The target is a DNA-binding helix-turn-helix protein from Actinomycetes, possibly a single domain of it.

Target sequence: MSDTSEFEDRSSDWKTGTWPQKLWREAVGETIREARTERGDRLTDVAERAGVSTQYLSEIERGLKDPSSEVLHAVSGALDLTTREVTRRSSELIECATARLEVFLAA

Starting nanobody, numbered sequentially along the chain: QVQLVESGGGLVQPGGSLRLSCAASRSIAGTLVAGWYRQAPGKERESVASHLLLSITNYADSVKGRFTISRDNAKNTVYLQMNSLKPEDTAVYYCTTLSRSETSPSWGQGTQVTVSS

Computed backbone of the complex, before any changes:
């Protein structure tokens, strides 16, 4: 276990499920973007179905906004997904990304 | 694996700037980690900058405040903006990326950066 006080040596914190809010927002946003692009949908199409502005959806996808549970549910539904599935994909993404970052930094 | 091509290297005076580009052969939107490494003659390859997910970055101490990593998903390109260049920044710079589906990083061929008066 690392004793350092710096961010790069706190990888064990990522494994506890208490990862930083910024990382969570970005993983959720990326999950939504992946699902949208996999379907071939435009940002405007998903935003309309979810009842949000196109700008707001774009900010969610870029990890700049933390959607409420109601908005997340609506966006997930617009992508034919449950919020549970979006959450699962987001958690998996974080685990994979942090493992990959450790390989990079251990060079 | 995605193919990566670095460009933007060259000869520059101390204190100058360069912007390196790393063009990917296909979408990098799902890239989990992107980074830049460098290797000077007779030295070990070292990490210079890394980008986790969308905006989370890390830098080698020797380049903090001078270099900025970024990416443009629409252009399938990762960038390294290098300012206030010093002779010790002279190296071959390599771009690397790793997506969720890949088990090993993709690497570019490298681009030479030479900082001398």
């Amino acid at each position: 276990m690392s004793d350092t006080s710096e961010f790069e040596d706190r990888s064990s914190d990522w494994k506890t499920g208490t990862w930083p809010q910024k990382l969570w927002r970005e993983a959720v946003g990326e999950t939504i973007r992946e699902a949208r692009t996999e379907r071939g949908d435009r940002l405007t199409d998903v935003a309309e179905r979810a009842g949000v502005s196109t700008q707001y959806l774009s900010e969610i996808e870029r990890g700049l906004k933390d959607p409420s549970s109601e908005v997340l549910h609506a966006v997930s539904g617009a992508l034919d997904l449950t919020t549970r599935e979006v959450t699962r994909r987001s958690s998996e993404l974080i685990e994979c990304a942090t493992a990959r970052l450790e390989v990079f930094l251990a060079a | 694996q995605v193919q990566l091509v670095e460009s933007g290297g060259g000869l520059v005076q101390p204190g100058g700037s360069l912007r390196l580009s790393c063009a990917a052969s296909r979408s990098i939107a799902g890239t989990l980690v992107a980074g830049w490494y460098r290797q000077a003659p007779g030295k070990e390859r070292e990490s210079v900058a890394s980008h986790l997910l969308l905006s989370i970055t890390n830098y080698a101490d020797s380049v903090k405040g001078r270099f900025t990593i970024s990416r443009d998903n629409a252009k399938n390109t990762v960038y390294l903006q290098m300012n206030s260049l010093k002779p010790e920044d002279t190296a071959v710079y390599y771009c690397t990326t790793l997506s969720r589906s890949e088990t090993s990083p993709s690497w570019g061929q490298g681009t030479q950066v030479t900082v001398s008066s």

Every structure described here, and every gain, loss or tie in binding, is a computational estimate rather than a measurement.

The first mutant combines L53F and I56L in CDR2 with T103G in CDR3. The binder's L53 packs against target L23, E26, A27 and L93, its I56 lies on target K22 and L23, and its T103 has no stable partner. Computed binding goes down, so the starting design remains the incumbent. F53 trades E26 for A97, L56 keeps the same neighbors, and binder S55 loses a hydrogen bond to target K22. The rigid ring may fit poorly between the target's helices.

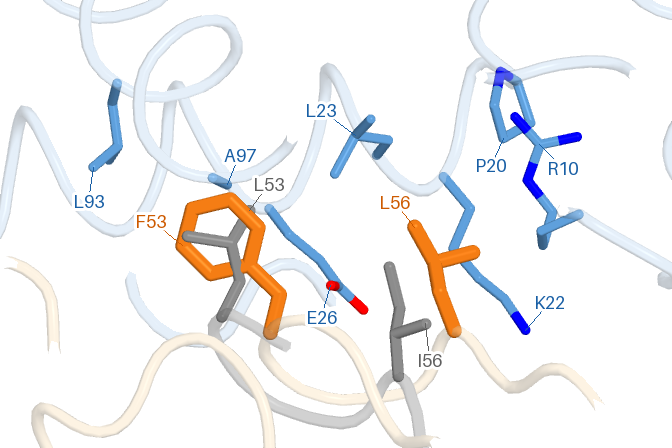
L53F and I56L near target K22, L23, E26, L93 and A97, with old side chains gray, new ones orange and target residues blue. Dashes in these pictures mark polar contacts in a single prediction; the discussion ignores those that don't recur across predictions.

V33I in CDR1 is paired with R100L in CDR3. Binder V33 sits against target R100, L101 and F104, while the binder's own R100 forms a salt bridge with target E34. Predicted affinity is lower. The mutant cannot be placed reliably on the target, but leucine cannot pair with a carboxylate, so the missing charge is a plausible cause.

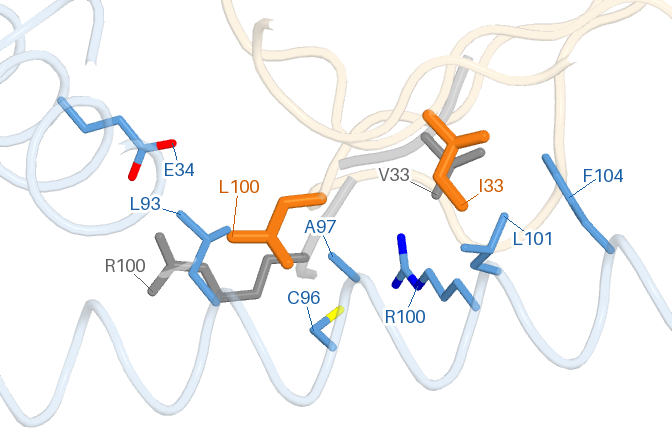
V33I and R100L with target E34, R100, L101 and F104.

Next come L53M, L54Y and T103R. Binder L53 occupies its mostly hydrophobic patch, L54 rests on target E26 and R62 and hydrogen-bonds to E26 through its backbone, and T103 is unengaged. The predicted effect is positive, and this mutant becomes the incumbent. M53 gives up target A27 but reaches E30 and A97, Y54 adds a hydrogen bond to E30, and R103 only grazes target V103. A flexible side chain at 53 and a donor at 54 may both help, outweighing the lost bond from binder S55 to target K22.

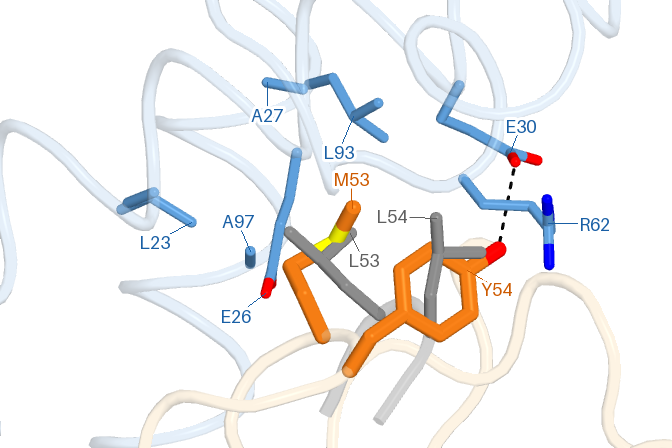
L53M and L54Y among target L23, E26, A27, E30, R62, L93 and A97.

S55G and I56F alter adjacent CDR2 residues. Binder S55 holds target E26 through both backbone and side chain, and I56 covers target K22 and L23. Computed binding drops sharply. No trustworthy pose emerges; glycine removes a hydroxyl and loosens the loop while phenylalanine adds bulk, and either could be responsible.

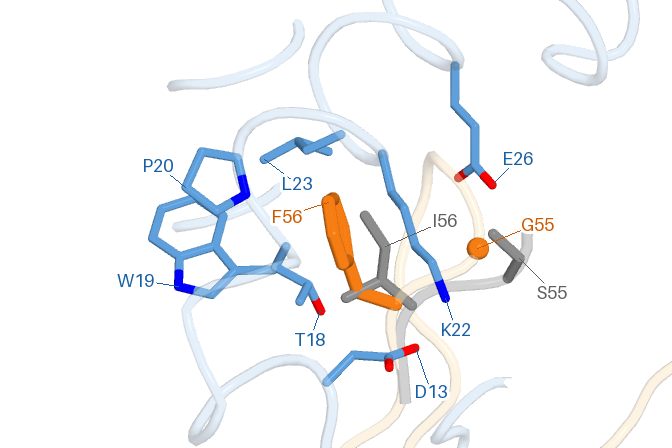
S55G and I56F laid onto the earlier pose, beside target W19, K22, L23 and E26.

The same two positions receive S55K and I56Y, along with L98I in CDR3, where the leucine touches target R100, V103 and F104. This mutant is inferior by the score. K55 keeps the backbone bond to target E26 and reaches L64, but forms no salt bridge to replace the serine's side-chain bond. Y56 leaves target L23 for W19, while I98 keeps the leucine's partners, so the CDR2 swaps are the likelier cause.

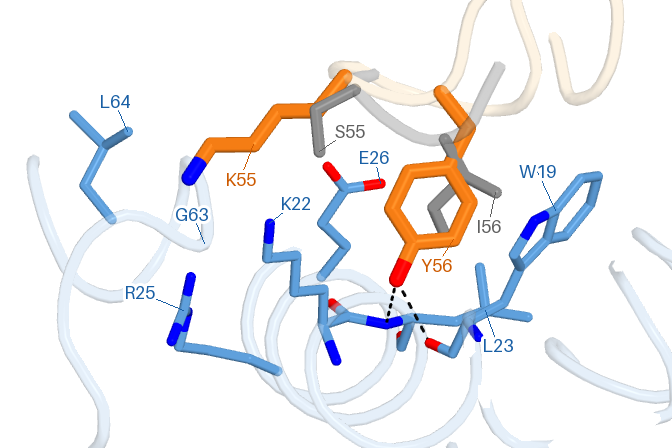
S55K and I56Y with target W19, K22, L23, E26 and L64.

M53G comes with two reversions, Y54L and R103T. Binder M53 spans target L23, E26, E30, L93 and A97, Y54 bonds to E26 and E30, and R103 brushes V103. The combination is predicted to be strongly deleterious. Its pose is too uncertain to interpret. Since it differs from the starting design only at 53, the binder probably needs a substantial side chain there.

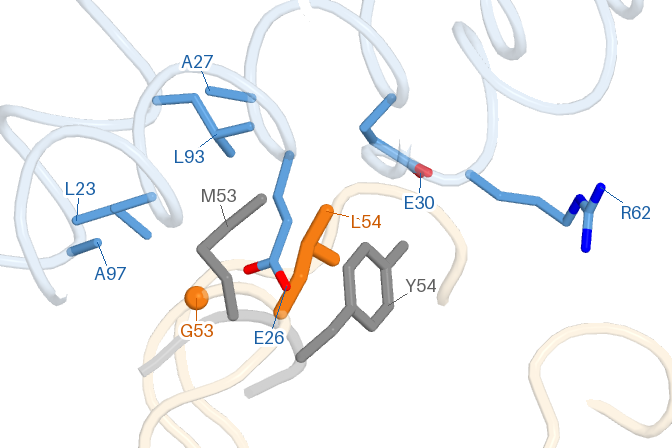
M53G and Y54L near target L23, E26, E30, L93 and A97.

L32P changes a CDR1 leucine lying on target C96, A97 and R100, and S99L changes a CDR3 serine whose backbone bonds to that same arginine. Predicted affinity is much lower. P32 retains only A97, L99 has no lasting contact, and binder M53 slips off A97. Proline likely covers this helix less well and may distort the loop, with the lost backbone bond adding to the cost.

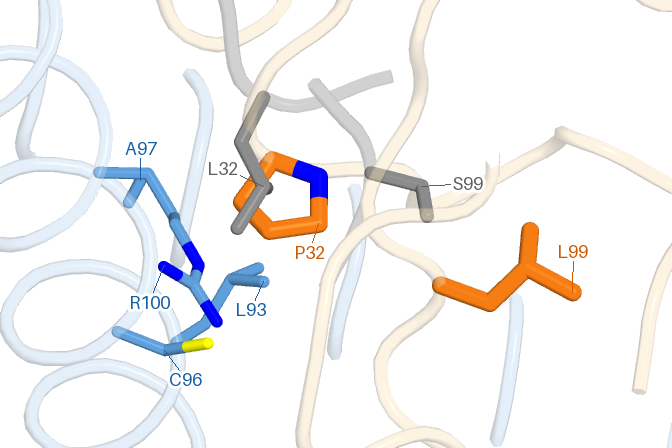
L32P and S99L facing target L93, C96, A97 and R100.

T57S, N58M and S101Q affect the margins. Binder T57 skims target S12, D13 and W14, N58 skims W14 and L105, and S101 skims R100. The predicted effect is negative. M58 now packs against target L101, while S57 and Q101 have no consistent partners. These small differences do not clearly explain the decline.

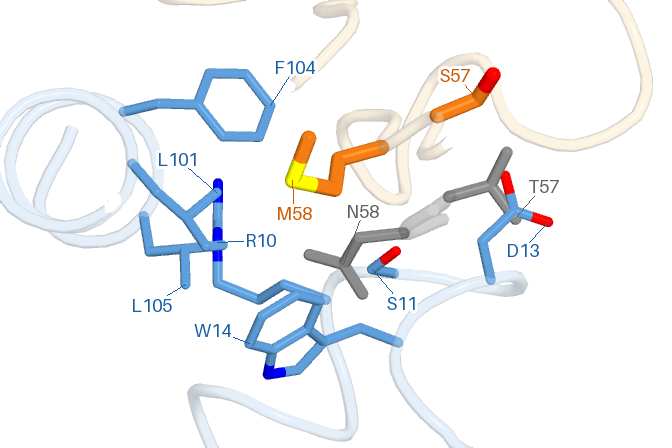
T57S and N58M near target D13, W14, L101 and L105.

Y54R replaces the tyrosine bonded to target E26 and E30, and P105L replaces a CDR3 proline in light contact with target V103 and A107. Computed binding goes up, and both swaps enter the incumbent. R54 keeps the backbone bond to E26, forms a salt bridge with E30 and packs on target R62, while binder L105 makes only glancing contacts. The charge pair may help, though the swaps are not tested separately. There are also like-charge approaches, from binder R54 to target R33 and from binder R103 to target R100.

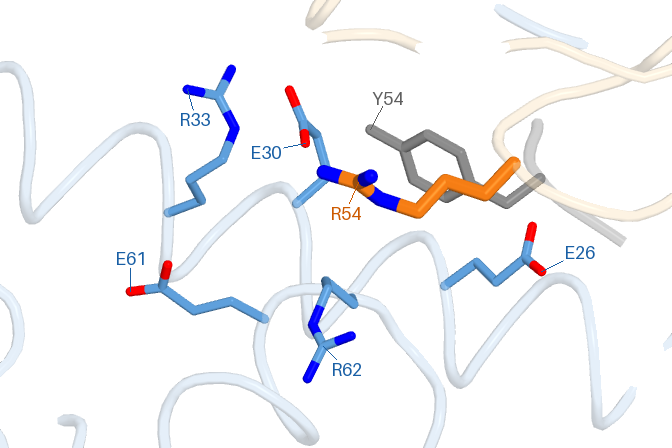
Y54R among target E26, E30, R33 and R62.

V33I returns, now with R54L. Binder V33 contacts target R100, L101 and F104, and R54 has the partners just described. By the score, the mutant is inferior. I33 keeps all the valine's contacts, whereas L54 stays on E26 and R62 but cannot pair with E30. That loss seems the more likely cause, and new contacts with target S11, S12 and D13 do not make up for it.

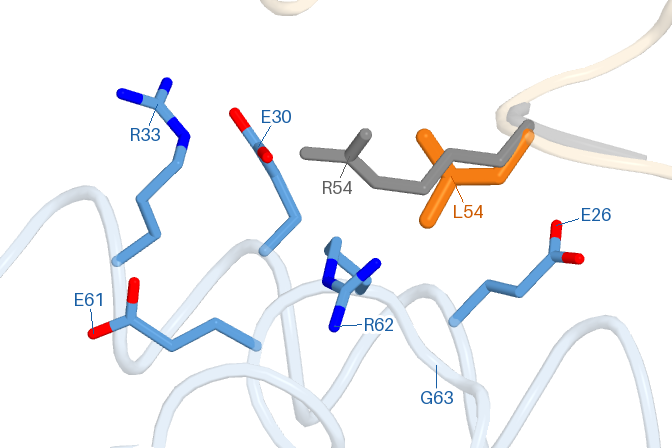
R54L with target E26, E30, R33 and R62.

L98I is tried with R103T. Binder L98 lies on target R100 and V103, and binder R103 sits close to the positive charge of target R100. The pair is predicted to be beneficial and is carried forward. I98 keeps the same partners, and T103 no longer presents a like charge. Binder R100, L105 and W107 gain packing on target L93, V103 and A107, respectively. Relief of repulsion may let CDR3 settle closer, although the isoleucine could also contribute.

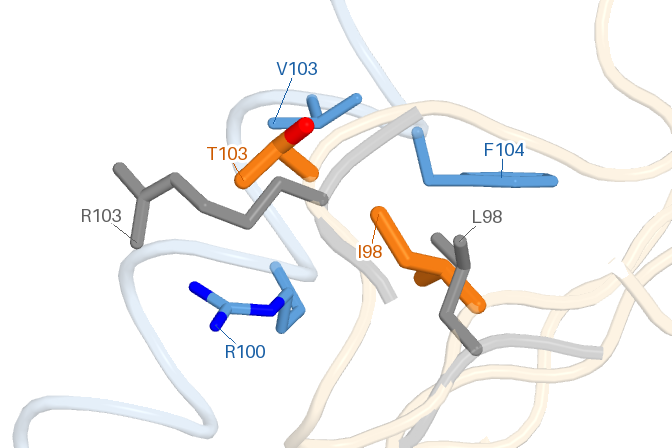
L98I and R103T beside target R100, V103 and F104.

V33M, H51K and R54H follow. Binder V33 is in its site by target R100, L101 and F104, and H51 has no regular contact. R54, in the incumbent's model, bonds to target E26 and lies by R33 and R62, without the E30 salt bridge. Predicted affinity is lower. M33 loses target R100, H54 loses R62, and K51 remains unengaged. Binder L32 and S47 also come off target A97 and F104, suggesting that the longer methionine disturbs nearby packing.

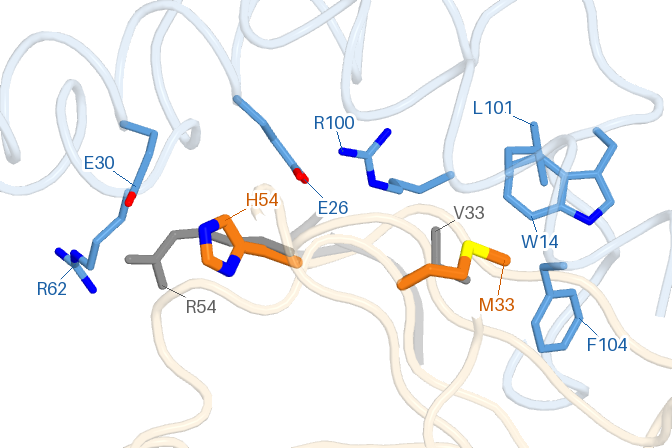
V33M and R54H with target E26, R62, R100, L101 and F104.

Another mutant carries T31V, I56L and I98V. Binder T31 in CDR1 has no steady partner, I56 touches target W19, K22 and L23, and I98 touches target R100 and V103. The set is predicted to be roughly neutral, and the incumbent stays. V31 remains free, L56 keeps the isoleucine's partners, and the shorter V98 loses V103. These positions appear to tolerate modest aliphatic swaps.

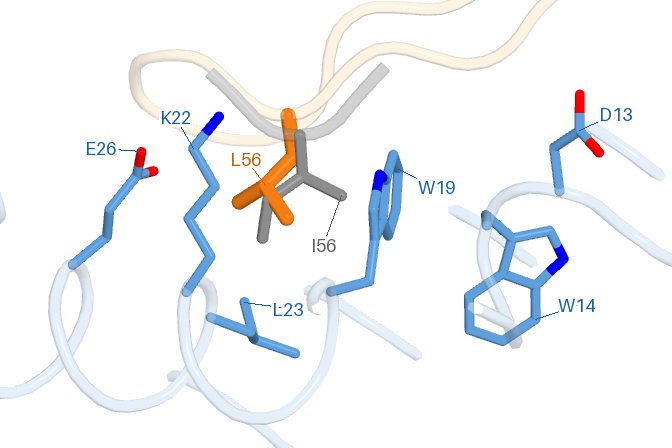
I56L against target W19, K22 and L23.

V33Y is combined with L52I in CDR2. Binder V33 fits against target R100, L101 and F104, and L52 spans target W19, L23, A97 and L101. Computed binding goes down steeply. The pose shifts, leaving Y33 on A97 alone and I52 on only W19 and L101. Framework Y37 loses its hydrogen bond to the backbone of target F104. Tyrosine is probably too large for the valine's place, though the branched isoleucine may share the blame.

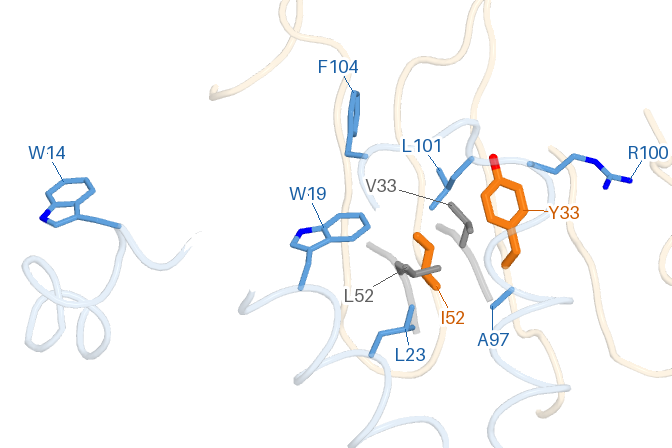
V33Y and L52I among target W19, L23, A97, R100, L101 and F104.

S55A and I56L act on the serine bonded to target E26 and the isoleucine covering target W19, K22 and L23. The predicted effect is negative. The binder moves: A55 merely packs on K22, L23 and E26, L56 lies on W14, P20 and L23, and binder R54 loses its backbone bond to E26. Because I56L was part of a neutral mutant, removal of the serine hydroxyl is the stronger suspect.

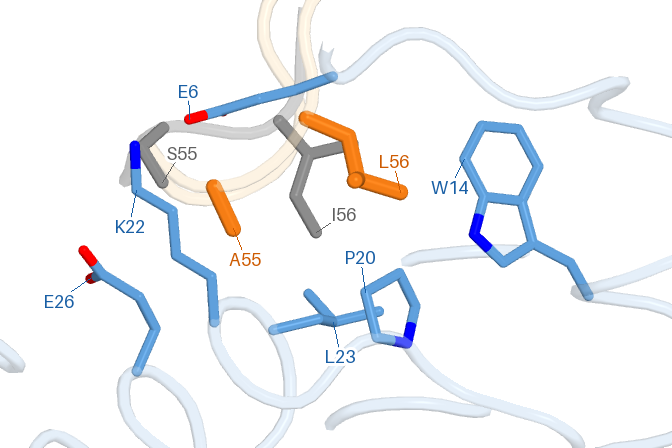
S55A and I56L, with the old binder laid onto the new pose, near target W14, P20, K22, L23 and E26.

V33Y appears with R54S, replacing the valine by target R100, L101 and F104 and the arginine by target E26, R33 and R62. This mutant is far inferior by the score. S54 bonds to E26, but the pose shifts, Y33 moves onto target V103 and F104, and binder Y37 loses both F104 and A107. Both mutants containing Y33 displace Y37, which supports crowding at 33 as the cause.

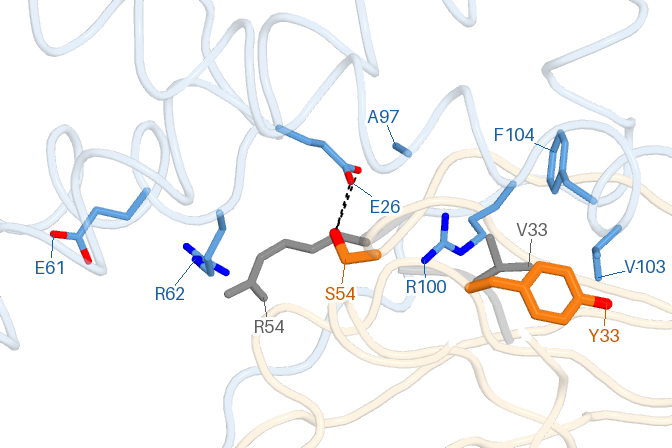
V33Y and R54S with target E26, R62, R100, V103 and F104.

L32S accompanies I56L and I98V. Binder L32 covers target C96, A97 and R100, I56 covers W19, K22 and L23, and I98 covers R100 and V103. Predicted affinity is much lower. S32 reaches only target R100, while L56 and V98 behave as they did in the neutral mutant with T31V. The comparison points to L32S, presumably because a small polar side chain leaves C96 and A97 uncovered.

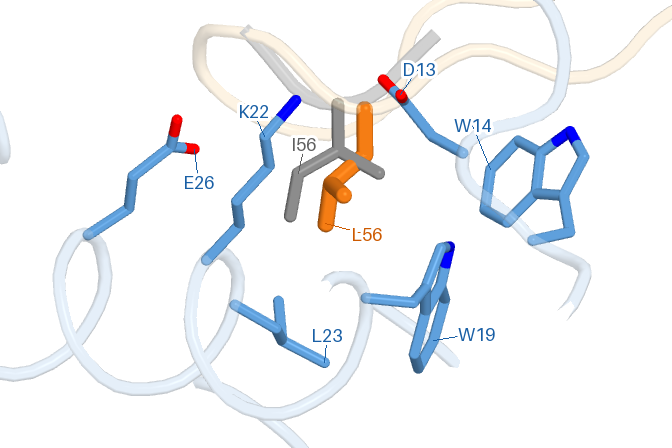
I56L beside target W19, K22 and L23.

The best design overall is the incumbent that emerged from L98I and R103T. It differs from the start by L53M, L54R, L98I and P105L, its computed binding is much higher, and its interface is modelled with confidence.

Final sequence: QVQLVESGGGLVQPGGSLRLSCAASRSIAGTLVAGWYRQAPGKERESVASHLMRSITNYADSVKGRFTISRDNAKNTVYLQMNSLKPEDTAVYYCTTISRSETSLSWGQGTQVTVSS

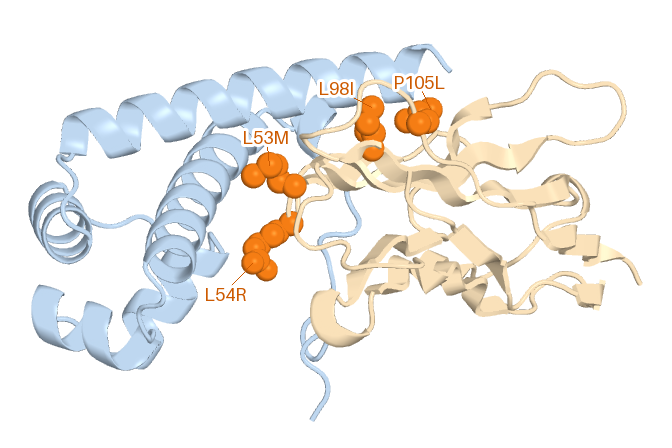
The whole final complex, with the target pale blue, the binder pale orange and the side chains that differ from the start as orange spheres.

Against this target, the predictions favor hydrophobic coverage of the helix running from L93 to F104. On the binder, that means leucine at 32, a compact valine at 33, and an undisturbed Y37 packing on target F104 and bonding to its backbone. Binder L52 and a flexible M53 link that helix to the one bearing target L23 and E26. Aliphatic side chains suit binder 56, against target W19, K22 and L23, and binder 98, against target R100 and V103.

The favored polar contacts center on the target's glutamates. Binder S55 and the backbone of 54 hold E26, and binder R100 pairs with E34. Arginine is the preferred residue at 54, near target E30, although that salt bridge is absent from the final model. The predictions argue against proline or serine at binder 32, bulk at 33, glycine at 53, and removal of the S55 hydroxyl. More tentatively, they disfavor aromatic rings at 56, loss of the binder's R100 charge, and a positive charge at 103 facing target R100. Most of these preferences are inferred from swaps made in combination.